Walking a nanobody CDR3 across a DJ-1/PfpI-type surface, one round at a time

The target is a DJ-1/PfpI domain-containing protein from Eubacteriales, and the sequence used may be only one domain of it. The binder is a 125-residue nanobody, numbered straight along the chain rather than by an antibody scheme.

Target sequence: MGESDAVRKAILAMNDAGKIVAAVCAAPGVLGKYGLLEGKTACSFPQHEKNLIGATVVREPVVVDGNIVTSRGLGTTMDFGLKLLELLEGKEKSDEIAHKTVYREKN

Starting binder sequence: QVQLVETGGGLVQTGGSLRLSCKASGRDGSILITGWFRQAPGKERDFVAKILWRYGTATYADSVKGRFTISRDNASNMVYLLMNNLKPEDTAVYYCAAIWSFPLGDGRPVYGLYWGQGTQVTVSS

A model of the two together, with the target as the first chain:
């Protein structure tokens, strides 16, 4: 409970410093309410799209716009995780992991 | 605010050892994943090792398997990279990185990605 204001401040500080801020499902709506999505493209769980204040809502598995990374829900969690790994480890390593888990590959 | 600070770099002979330390400081949220990356002059940043914080599961780049060991200390928010049998090709700036998780009021997380400033490791012939 006391963490909500401190967490809000930490998220705003990350954004102000241009650091990656990533959220999935309902959490992107919280970023919207905090003012972080103004002028950006973003996505969330459908019921929370109204909370993406100032954003152009898109319905893609993962949306990266500048430092903001958003994703929709349980069905896009692998896409979200792979995107975070790409941002951390680079595209080549992320693709290697996707192949090993047979993610979105036939056979 | 989350901050990562690396220490332990230096000059070492081929075959030598070093232990890198990374202090992760932050009051809100928790570490999800930490890792070490390195960048040699004129090259892209390469993955070295990562550890899943909760379970301690470590993953290594093929080039360092059997020589390097990543570990963490939950109590102190320290992550370590023990580097044995060092080779000239291990020369690089080594960076600590972390994915940090901040719980919202309903428990759902927001994630942040943080990098340290780096520490130089130089392995002489």

The starting design sits on a mostly greasy surface built from two helical stretches (target Ala6 to Ala17 and Phe80 to Glu89), a strand (Ile20 to Ala22) and the segment from Ala26 to Tyr34. CDR3 does most of the work. Binder Phe102 lies against target Ala10 and Met14, Leu104 against Ala27 and Val30, Val110 against Ile11 and Leu31, and Leu113 against Ile20, Leu87 and Leu88. Binder Tyr111 covers Ala22 and Phe80, and its backbone hydrogen-bonds to the backbone of Ala22. At the edge, binder Lys50 forms a salt bridge with target Glu89, while framework residues Phe37 and Trp115 touch Leu88. Every structure and every outcome below is computed, with effects on binding read from how a structure prediction model scores the interface; nothing has been measured.

The first round combines Ile99→Val, Gly112→Ser and Tyr114→Phe. In the parent sequence, Ile99 touches target Leu88, Gly112 makes only marginal contact with Met14 and Ile20, and Tyr114 rests on Met14 and Lys19. Against the target, this trio is predicted to make for a worse binder, so the parent sequence stays. Val99 shifts to Leu85, Ser112 gains Met14 and a side-chain hydrogen bond to the backbone of Ile20, and Phe114 keeps both of its neighbors. Contacts by Phe47 and one by Val110 disappear. One possible reason is that Val is smaller than Ile and covers less, but the three changes can't be separated.

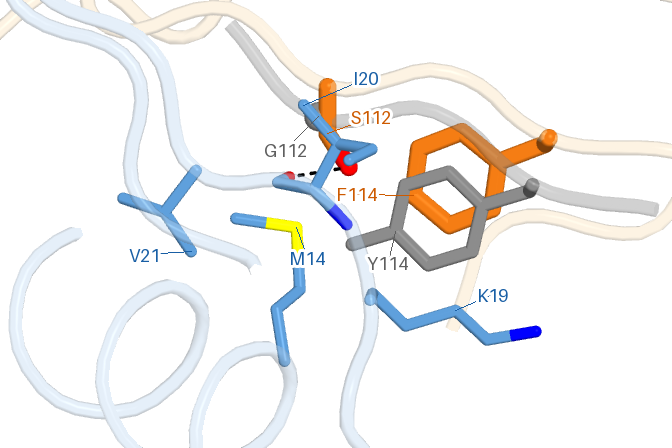
Close-up of Tyr114→Phe and Gly112→Ser, with the old side chains gray, the new ones orange and target residues Met14, Lys19, Ile20 and Val21 blue. Throughout, dashed lines are the polar contacts of just the one model drawn; the description keeps to bonds found in a majority of the models.

Next come Asp28→Leu, Phe102→Val and Tyr111→Gly. Asp28, in CDR1, touches target Ala6; Phe102 and Tyr111 hold the Ala10/Met14 and Ala22/Phe80 contacts. In the event of this triple substitution, affinity for the target will probably decrease, and by a lot. The parent sequence is kept. The model no longer settles on a way for the variant to bind, so there are no new contacts to read. Cutting down two aromatic side chains at once probably removes much of the greasy cover.

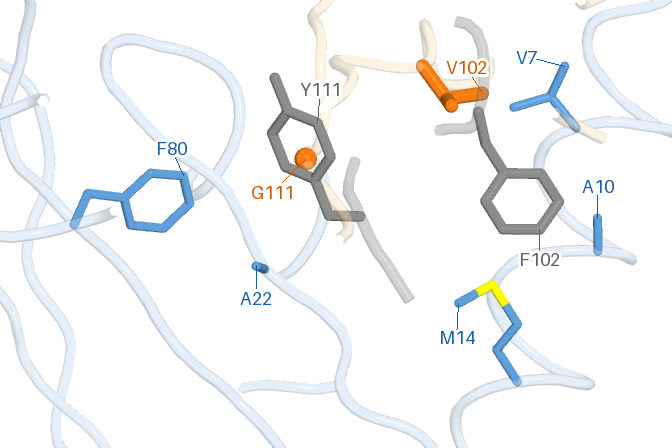
Close-up of Tyr111→Gly and Phe102→Val, with target residues Val7, Ala10, Met14, Ala22 and Phe80.

This round has a single substitution, Phe102→Ile, at the residue lying on target Ala10 and Met14. It may render the binder, relative to the parent sequence, less potent at binding the target, so it isn't carried forward. Ile102 touches Val7 instead, and Phe47 loses its contact with Lys93. Ile is still greasy, but it is smaller and lacks the flat aromatic ring, which may be why it covers this patch less well.

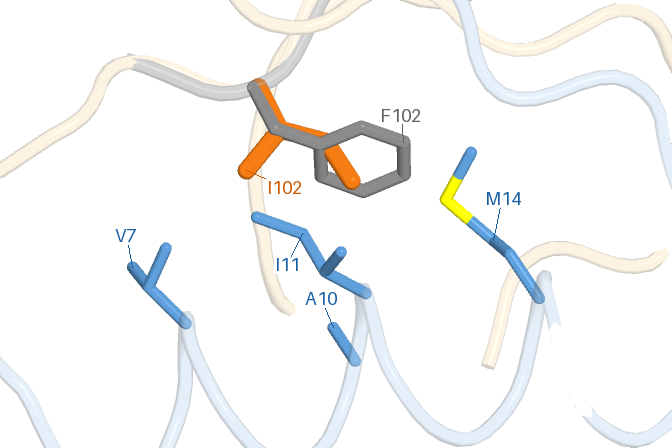
Close-up of Phe102→Ile, with target residues Val7, Ala10, Ile11 and Met14.

Now Ile99→Trp, alone, at the position touching target Leu88. Scored the Ile99→Trp variant; the predicted verdict is strongly detrimental, and the parent sequence stands. No dependable binding pose comes out. Trp is much bulkier than Ile, and the loop as it stands here may not have room for it.

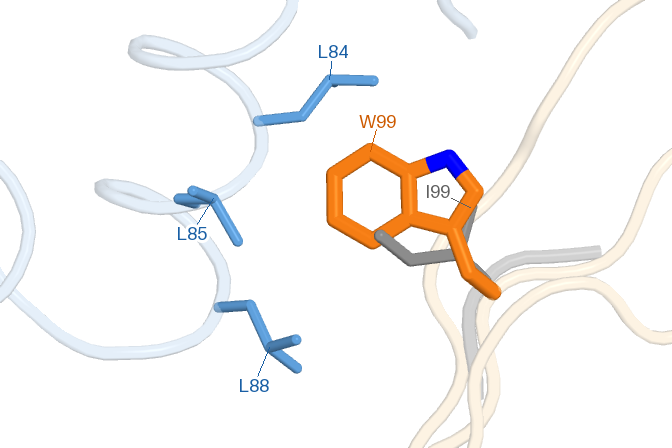
Close-up of Ile99→Trp, the variant laid onto the earlier design's pose, with target residues Leu84, Leu85 and Leu88.

Back to position 102 with Phe102→Lys, again replacing the ring over Ala10 and Met14. Against the target, Phe102→Lys is predicted to make for a far worse binder, and it is dropped. The model can't place the variant with any certainty. Putting a positive charge where the neighbors are nonpolar is the likely problem.

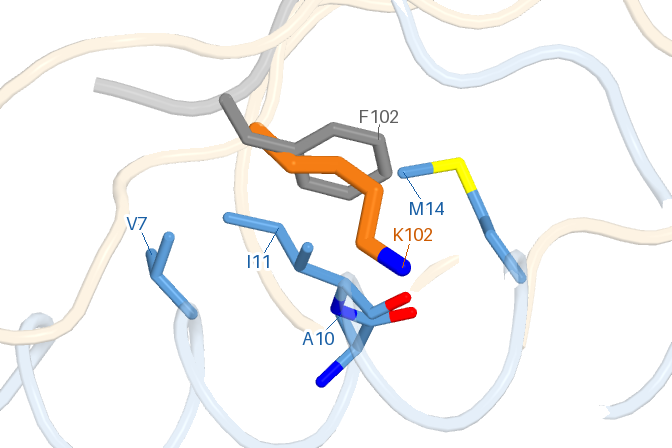
Close-up of Phe102→Lys, the variant laid onto the earlier design's pose, with target residues Val7, Ala10, Ile11 and Met14.

Three substitutions follow: Ile99→Thr, Tyr111→Ser and Tyr114→Trp. They replace the contact with Leu88, the side chain over Ala22 and Phe80, and the one on Met14 and Lys19. In the event of this combination, affinity will probably decrease sharply, so the parent sequence is retained. The predicted pose falls apart. Thr and Ser are both smaller and more polar than what they replace, a plausible weakness on a greasy surface, though Trp114 could share the blame.

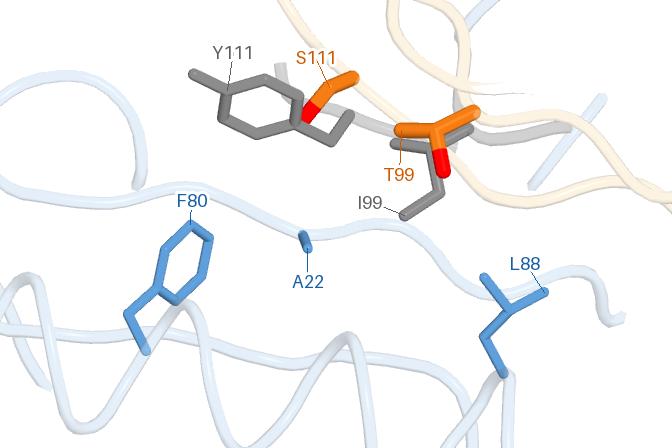
Close-up of Tyr111→Ser and Ile99→Thr, the variant laid onto the earlier design's pose, with target residues Ala22, Phe80 and Leu88.

Tyr111→Arg goes in alone, at the residue that covers target Ala22 and Phe80 and pairs with Ala22 through its backbone. It may render the binder, relative to the parent sequence, less potent at binding the target, so it is set aside. The backbone hydrogen bond survives and Arg111 still touches Phe80, but the side-chain packing on Ala22 is gone. Leu113 even picks up a backbone hydrogen bond to Ile20. A charged side chain is probably a poorer match than Tyr for these nonpolar neighbors.

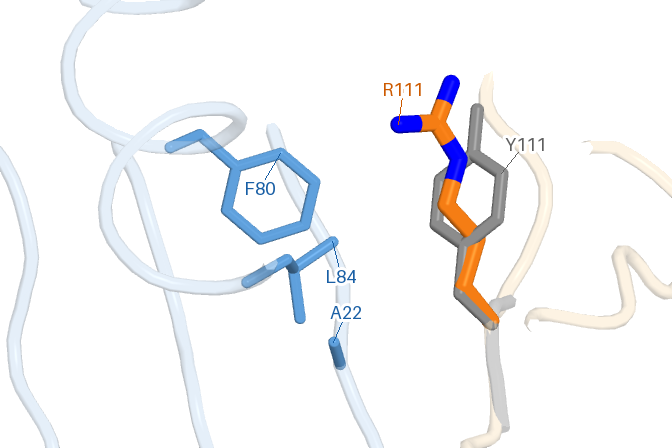
Close-up of Tyr111→Arg, with target residues Ala22, Phe80 and Leu84.

The same Tyr111→Arg returns with Ile99→Val and Gly105→Asp. Gly105 has no steady contact with the target; the other two positions touch Ala22 and Phe80, and Leu88. Scored the triple variant; the predicted verdict is heavily detrimental, and the parent sequence remains. No reliable pose is found. Arg111 was already unfavorable alone, but how much each partner adds is unknown.

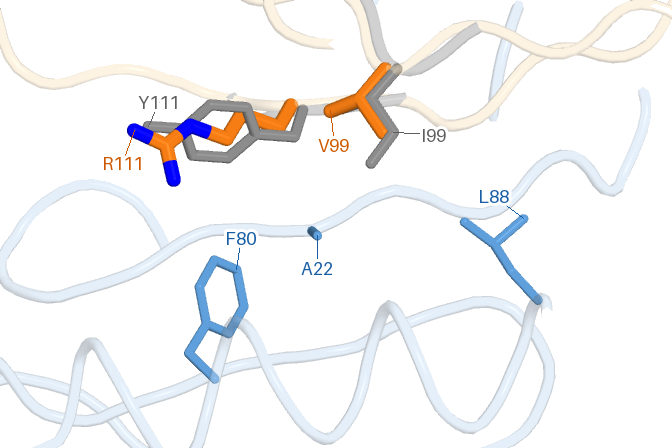
Close-up of Tyr111→Arg and Ile99→Val, with target residues Ala22, Phe80 and Leu88.

Here the set is Ile99→Thr, Arg108→Phe and Tyr114→Asn. Arg108 lies against target Cys25 and Ala26, Ile99 against Leu88, and Tyr114 against Met14 and Lys19. Against the target, the set is predicted to make for a far worse binder, and nothing is carried forward. With no trustworthy pose, the contacts can't say which change matters most. Thr99 and Asn114 both trade greasy surface for polarity, which may contribute.

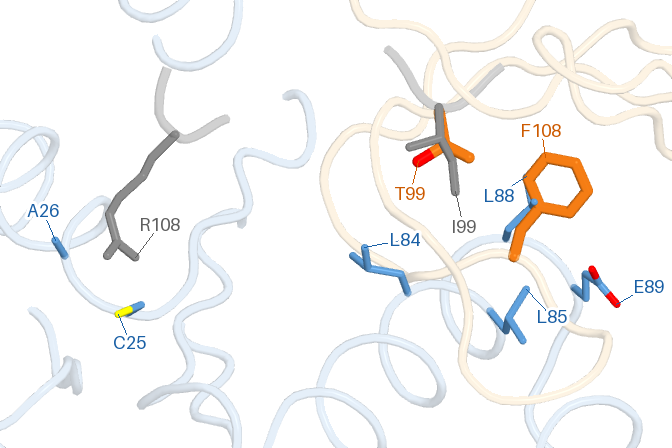
Close-up of Arg108→Phe and Ile99→Thr, the variant laid onto the earlier design's pose, with target residues Cys25, Ala26, Leu84, Leu85, Leu88 and Glu89.

Another triple: Leu104→Asp, Leu113→Ala and Tyr114→Lys. Leu104 touches target Ala27 and Val30, Leu113 touches Ile20, Leu87 and Leu88, and Tyr114 touches Met14 and Lys19. In the event of these changes, affinity will probably decrease by a wide margin, so the parent sequence holds. The binding pose is lost. An acidic side chain facing Ala27 and Val30 is a likely contributor, though not a proven culprit.

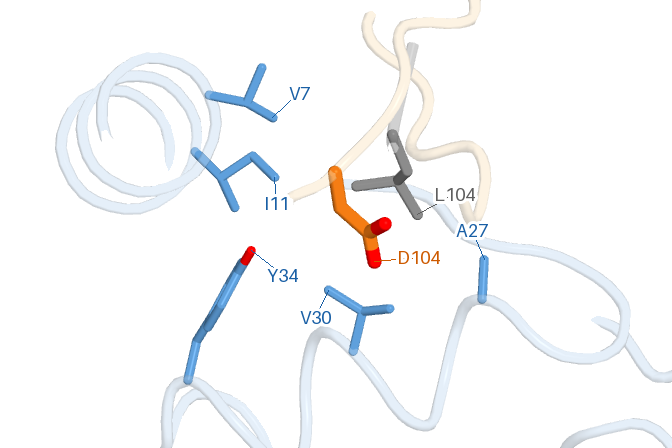
Close-up of Leu104→Asp, with target residues Val7, Ile11, Ala27, Val30 and Tyr34.

Tyr114→Ser is tried by itself, replacing the ring on target Met14 and Lys19. It may render the binder, relative to the parent sequence, more potent at binding the target, and it becomes the new parent. Ser114 touches only Lys19, but binder Val2 now reaches Met14, Phe102 adds Ile11, and Leu113 gains a backbone hydrogen bond to Ile20. The smaller side chain may give its neighbors room to settle closer.

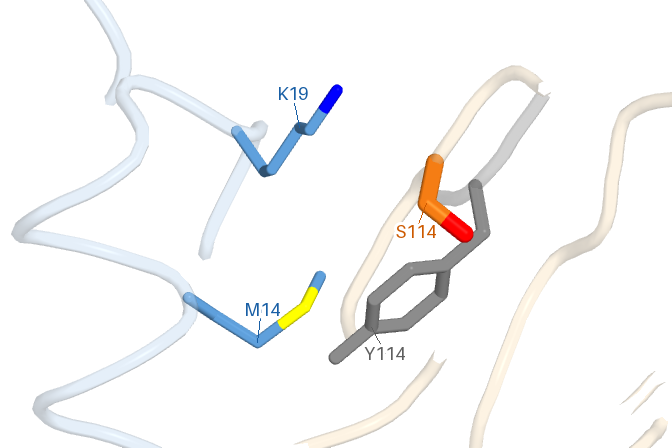
Close-up of Tyr114→Ser, with target residues Met14 and Lys19.

On that new parent, the round is Phe102→Trp, Tyr111→Phe and Ser114→Lys. Phe102 now covers Ala10, Ile11 and Met14, Tyr111 keeps its Ala22 and Phe80 contacts, and Ser114 sits on Lys19. Scored the triple variant; the predicted verdict is severely detrimental, and the Ser114 parent is kept. Contacts don't explain it: Trp102 adds Val7, Phe111 keeps everything, and Lys114 adds Met14. One candidate is repulsion between binder Lys114 and target Lys19, both positively charged.

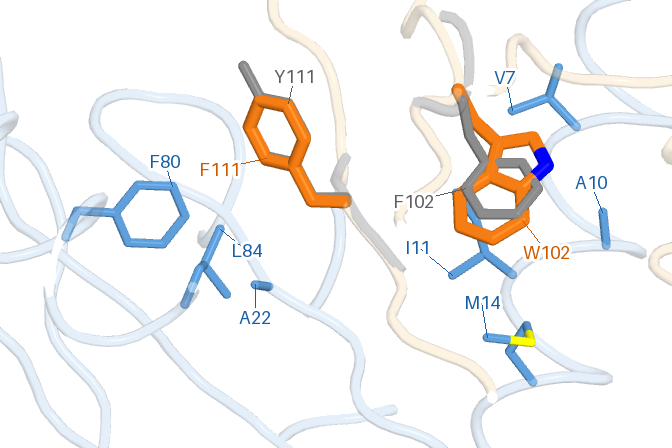
Close-up of Phe102→Trp and Tyr111→Phe, with target residues Val7, Ala10, Ile11, Met14, Ala22, Phe80 and Leu84.

Pro103→Tyr changes a residue that only grazes target Val7. Against the target, it is predicted to make for an essentially unchanged binder, so the parent sequence isn't replaced. Tyr103 also just grazes Val7, which fits a position at the margin of the interface.

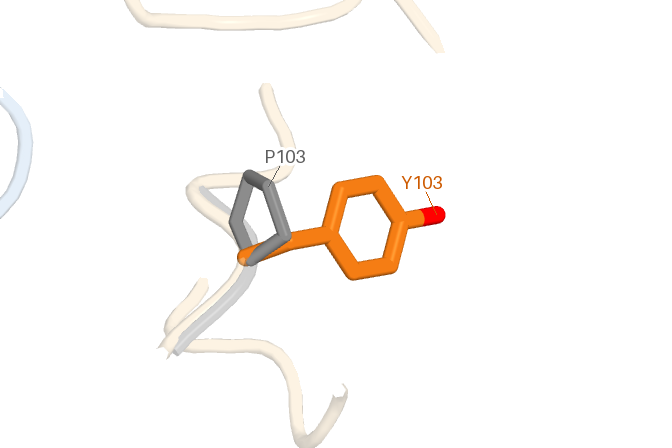
Close-up of Pro103→Tyr, where no target residue is close enough to be drawn.

Val110→Phe enlarges the side chain touching target Ile11 and Leu31. In the event of this substitution, affinity will probably decrease, and strongly, so Val110 stays. Oddly, Phe110 touches more of the target: Val7, Ile11, Ala23, Ala27, Val30, Leu31 and Tyr34. The contact list alone would suggest the opposite result; crowding by the bulkier ring is one possible explanation.

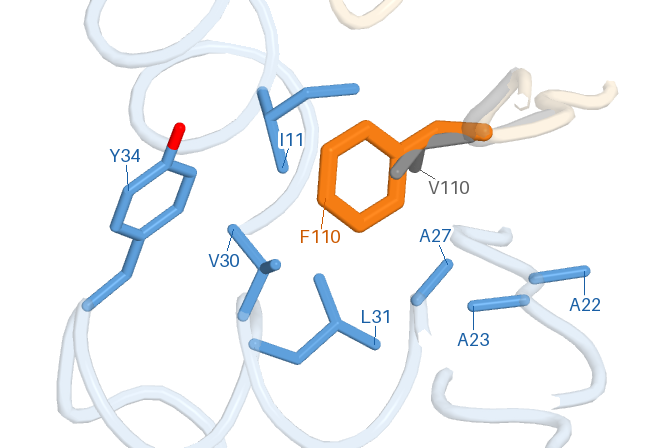
Close-up of Val110→Phe, with target residues Ile11, Ala22, Ala23, Ala27, Val30, Leu31 and Tyr34.

Ile99→Trp comes back, this time with Pro103→Tyr and Ser114→Ala. Ile99 touches Leu88, Pro103 grazes Val7 and Ser114 sits on Lys19. The combination may render the binder, relative to the parent sequence, more potent at binding the target, and all three changes are carried forward. Trp99 now covers Ile20, Leu84, Leu87 and Leu88, and its side chain hydrogen-bonds to the backbone of Leu84. Ala114 keeps Lys19, Tyr103 still only grazes Val7, and Leu113 gives up Leu88. The broad aromatic surface of Trp99 probably helps, but it failed alone in the original loop, so its companions or the changed position 114 may matter.

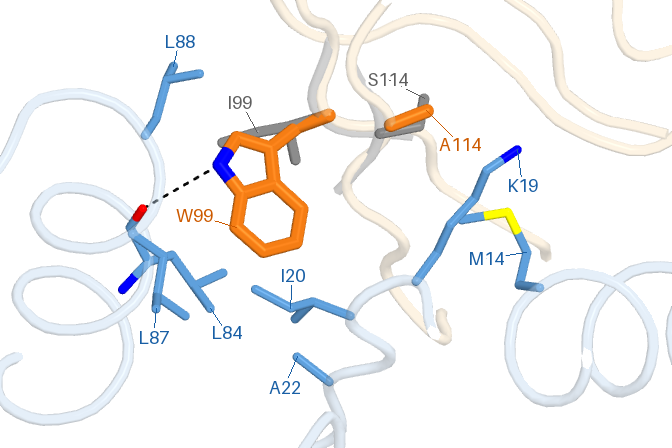
Close-up of Ile99→Trp and Ser114→Ala, with target residues Met14, Lys19, Ile20, Ala22, Leu84, Leu87 and Leu88.

With Trp99 in the parent, the next set is Trp99→Phe, Phe102→Met and Tyr111→Ile. These hold the Leu84/Leu88 area, the Ala10/Ile11/Met14 patch, and Ala22, Phe80 and Leu84. Scored the triple variant; the predicted verdict is strongly detrimental, and the parent sequence stays. No stable pose emerges. Three aromatic contacts shrink together, and Phe99 cannot make the side-chain hydrogen bond that Trp99 makes.

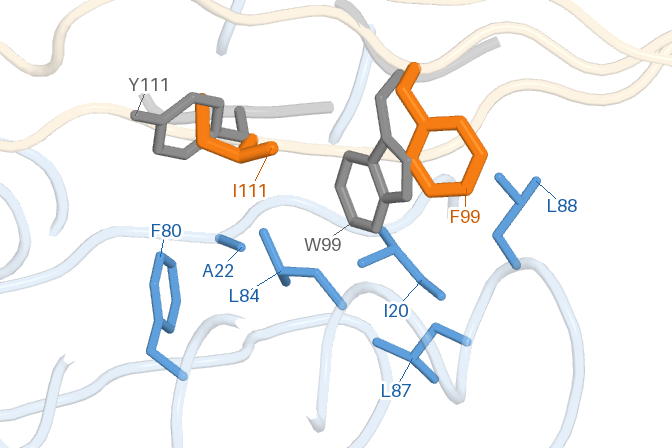
Close-up of Tyr111→Ile and Trp99→Phe, the variant laid onto the earlier design's pose, with target residues Ile20, Ala22, Phe80, Leu84, Leu87 and Leu88.

The last round is Asp28→Tyr, Ser101→Ala and Arg108→Met. Asp28 touches target Ala6, Ser101 has no steady contact, and Arg108 rests on Ala26. Against the target, this set is predicted to make for a better binder, and it becomes the parent sequence. Tyr28 reaches both Ala6 and Val7, Met108 covers Ala26 and Ala27, and Ala101 still touches nothing. Swapping two charged side chains for less polar ones beside small, nonpolar target residues is a reasonable explanation, though the three weren't tested apart.

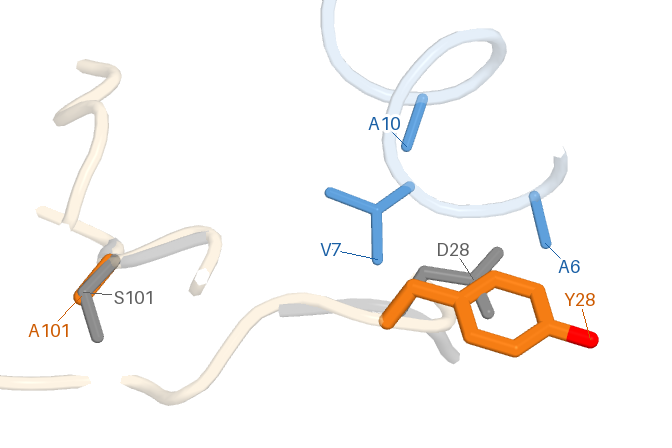
Close-up of Asp28→Tyr and Ser101→Ala, with target residues Ala6, Val7 and Ala10.

That leaves this as the overall best design, predicted to be far better than the start: QVQLVETGGGLVQTGGSLRLSCKASGRYGSILITGWFRQAPGKERDFVAKILWRYGTATYADSVKGRFTISRDNASNMVYLLMNNLKPEDTAVYYCAAWWAFYLGDGMPVYGLAWGQGTQVTVSS

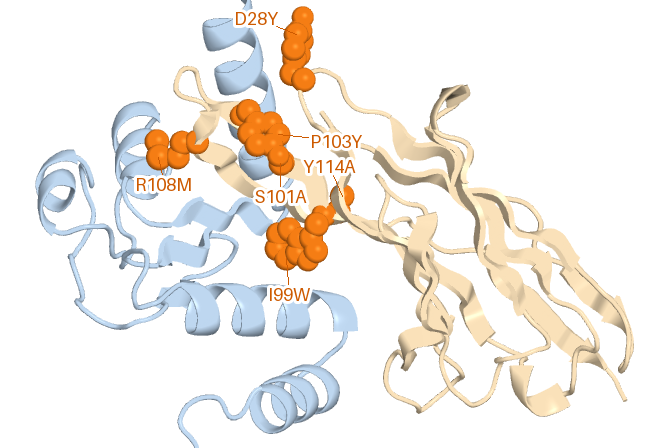
The whole final complex, target pale blue and binder pale orange, with the side chains that differ from the start shown as orange spheres.

So what does this target want from a binder? The predictions favor a mostly greasy CDR3 with the right size at each position. Keep Phe at 102, over Ala10, Ile11 and Met14: Ile and Lys each lose ground alone, and Val, Trp and Met appear only in losing combinations. Keep Tyr at 111, over Ala22 and Phe80; Arg is worse alone, while Gly, Ser, Phe and Ile were tried only alongside other changes. Keep Val at 110, since Phe is much worse despite touching more.

At 99, Trp over Leu84, Leu87 and Leu88 looks good in the later loop but not in the original one, so test it in context. At 114, beside Lys19, small side chains do well: Ser helps alone and Ala belongs to a winning set, whereas Lys appears only in losing ones. Tyr28 and Met108 look promising for the alanine-rich patches, with credit still shared. Leu104 and Leu113 are worth keeping greasy, though their replacements were only tested together. The Lys50 salt bridge with Glu89 persists in the final design, but was never tested by substitution.

Above all, avoid placing charge on the greasy center, and don't judge a substitution by its number of contacts alone.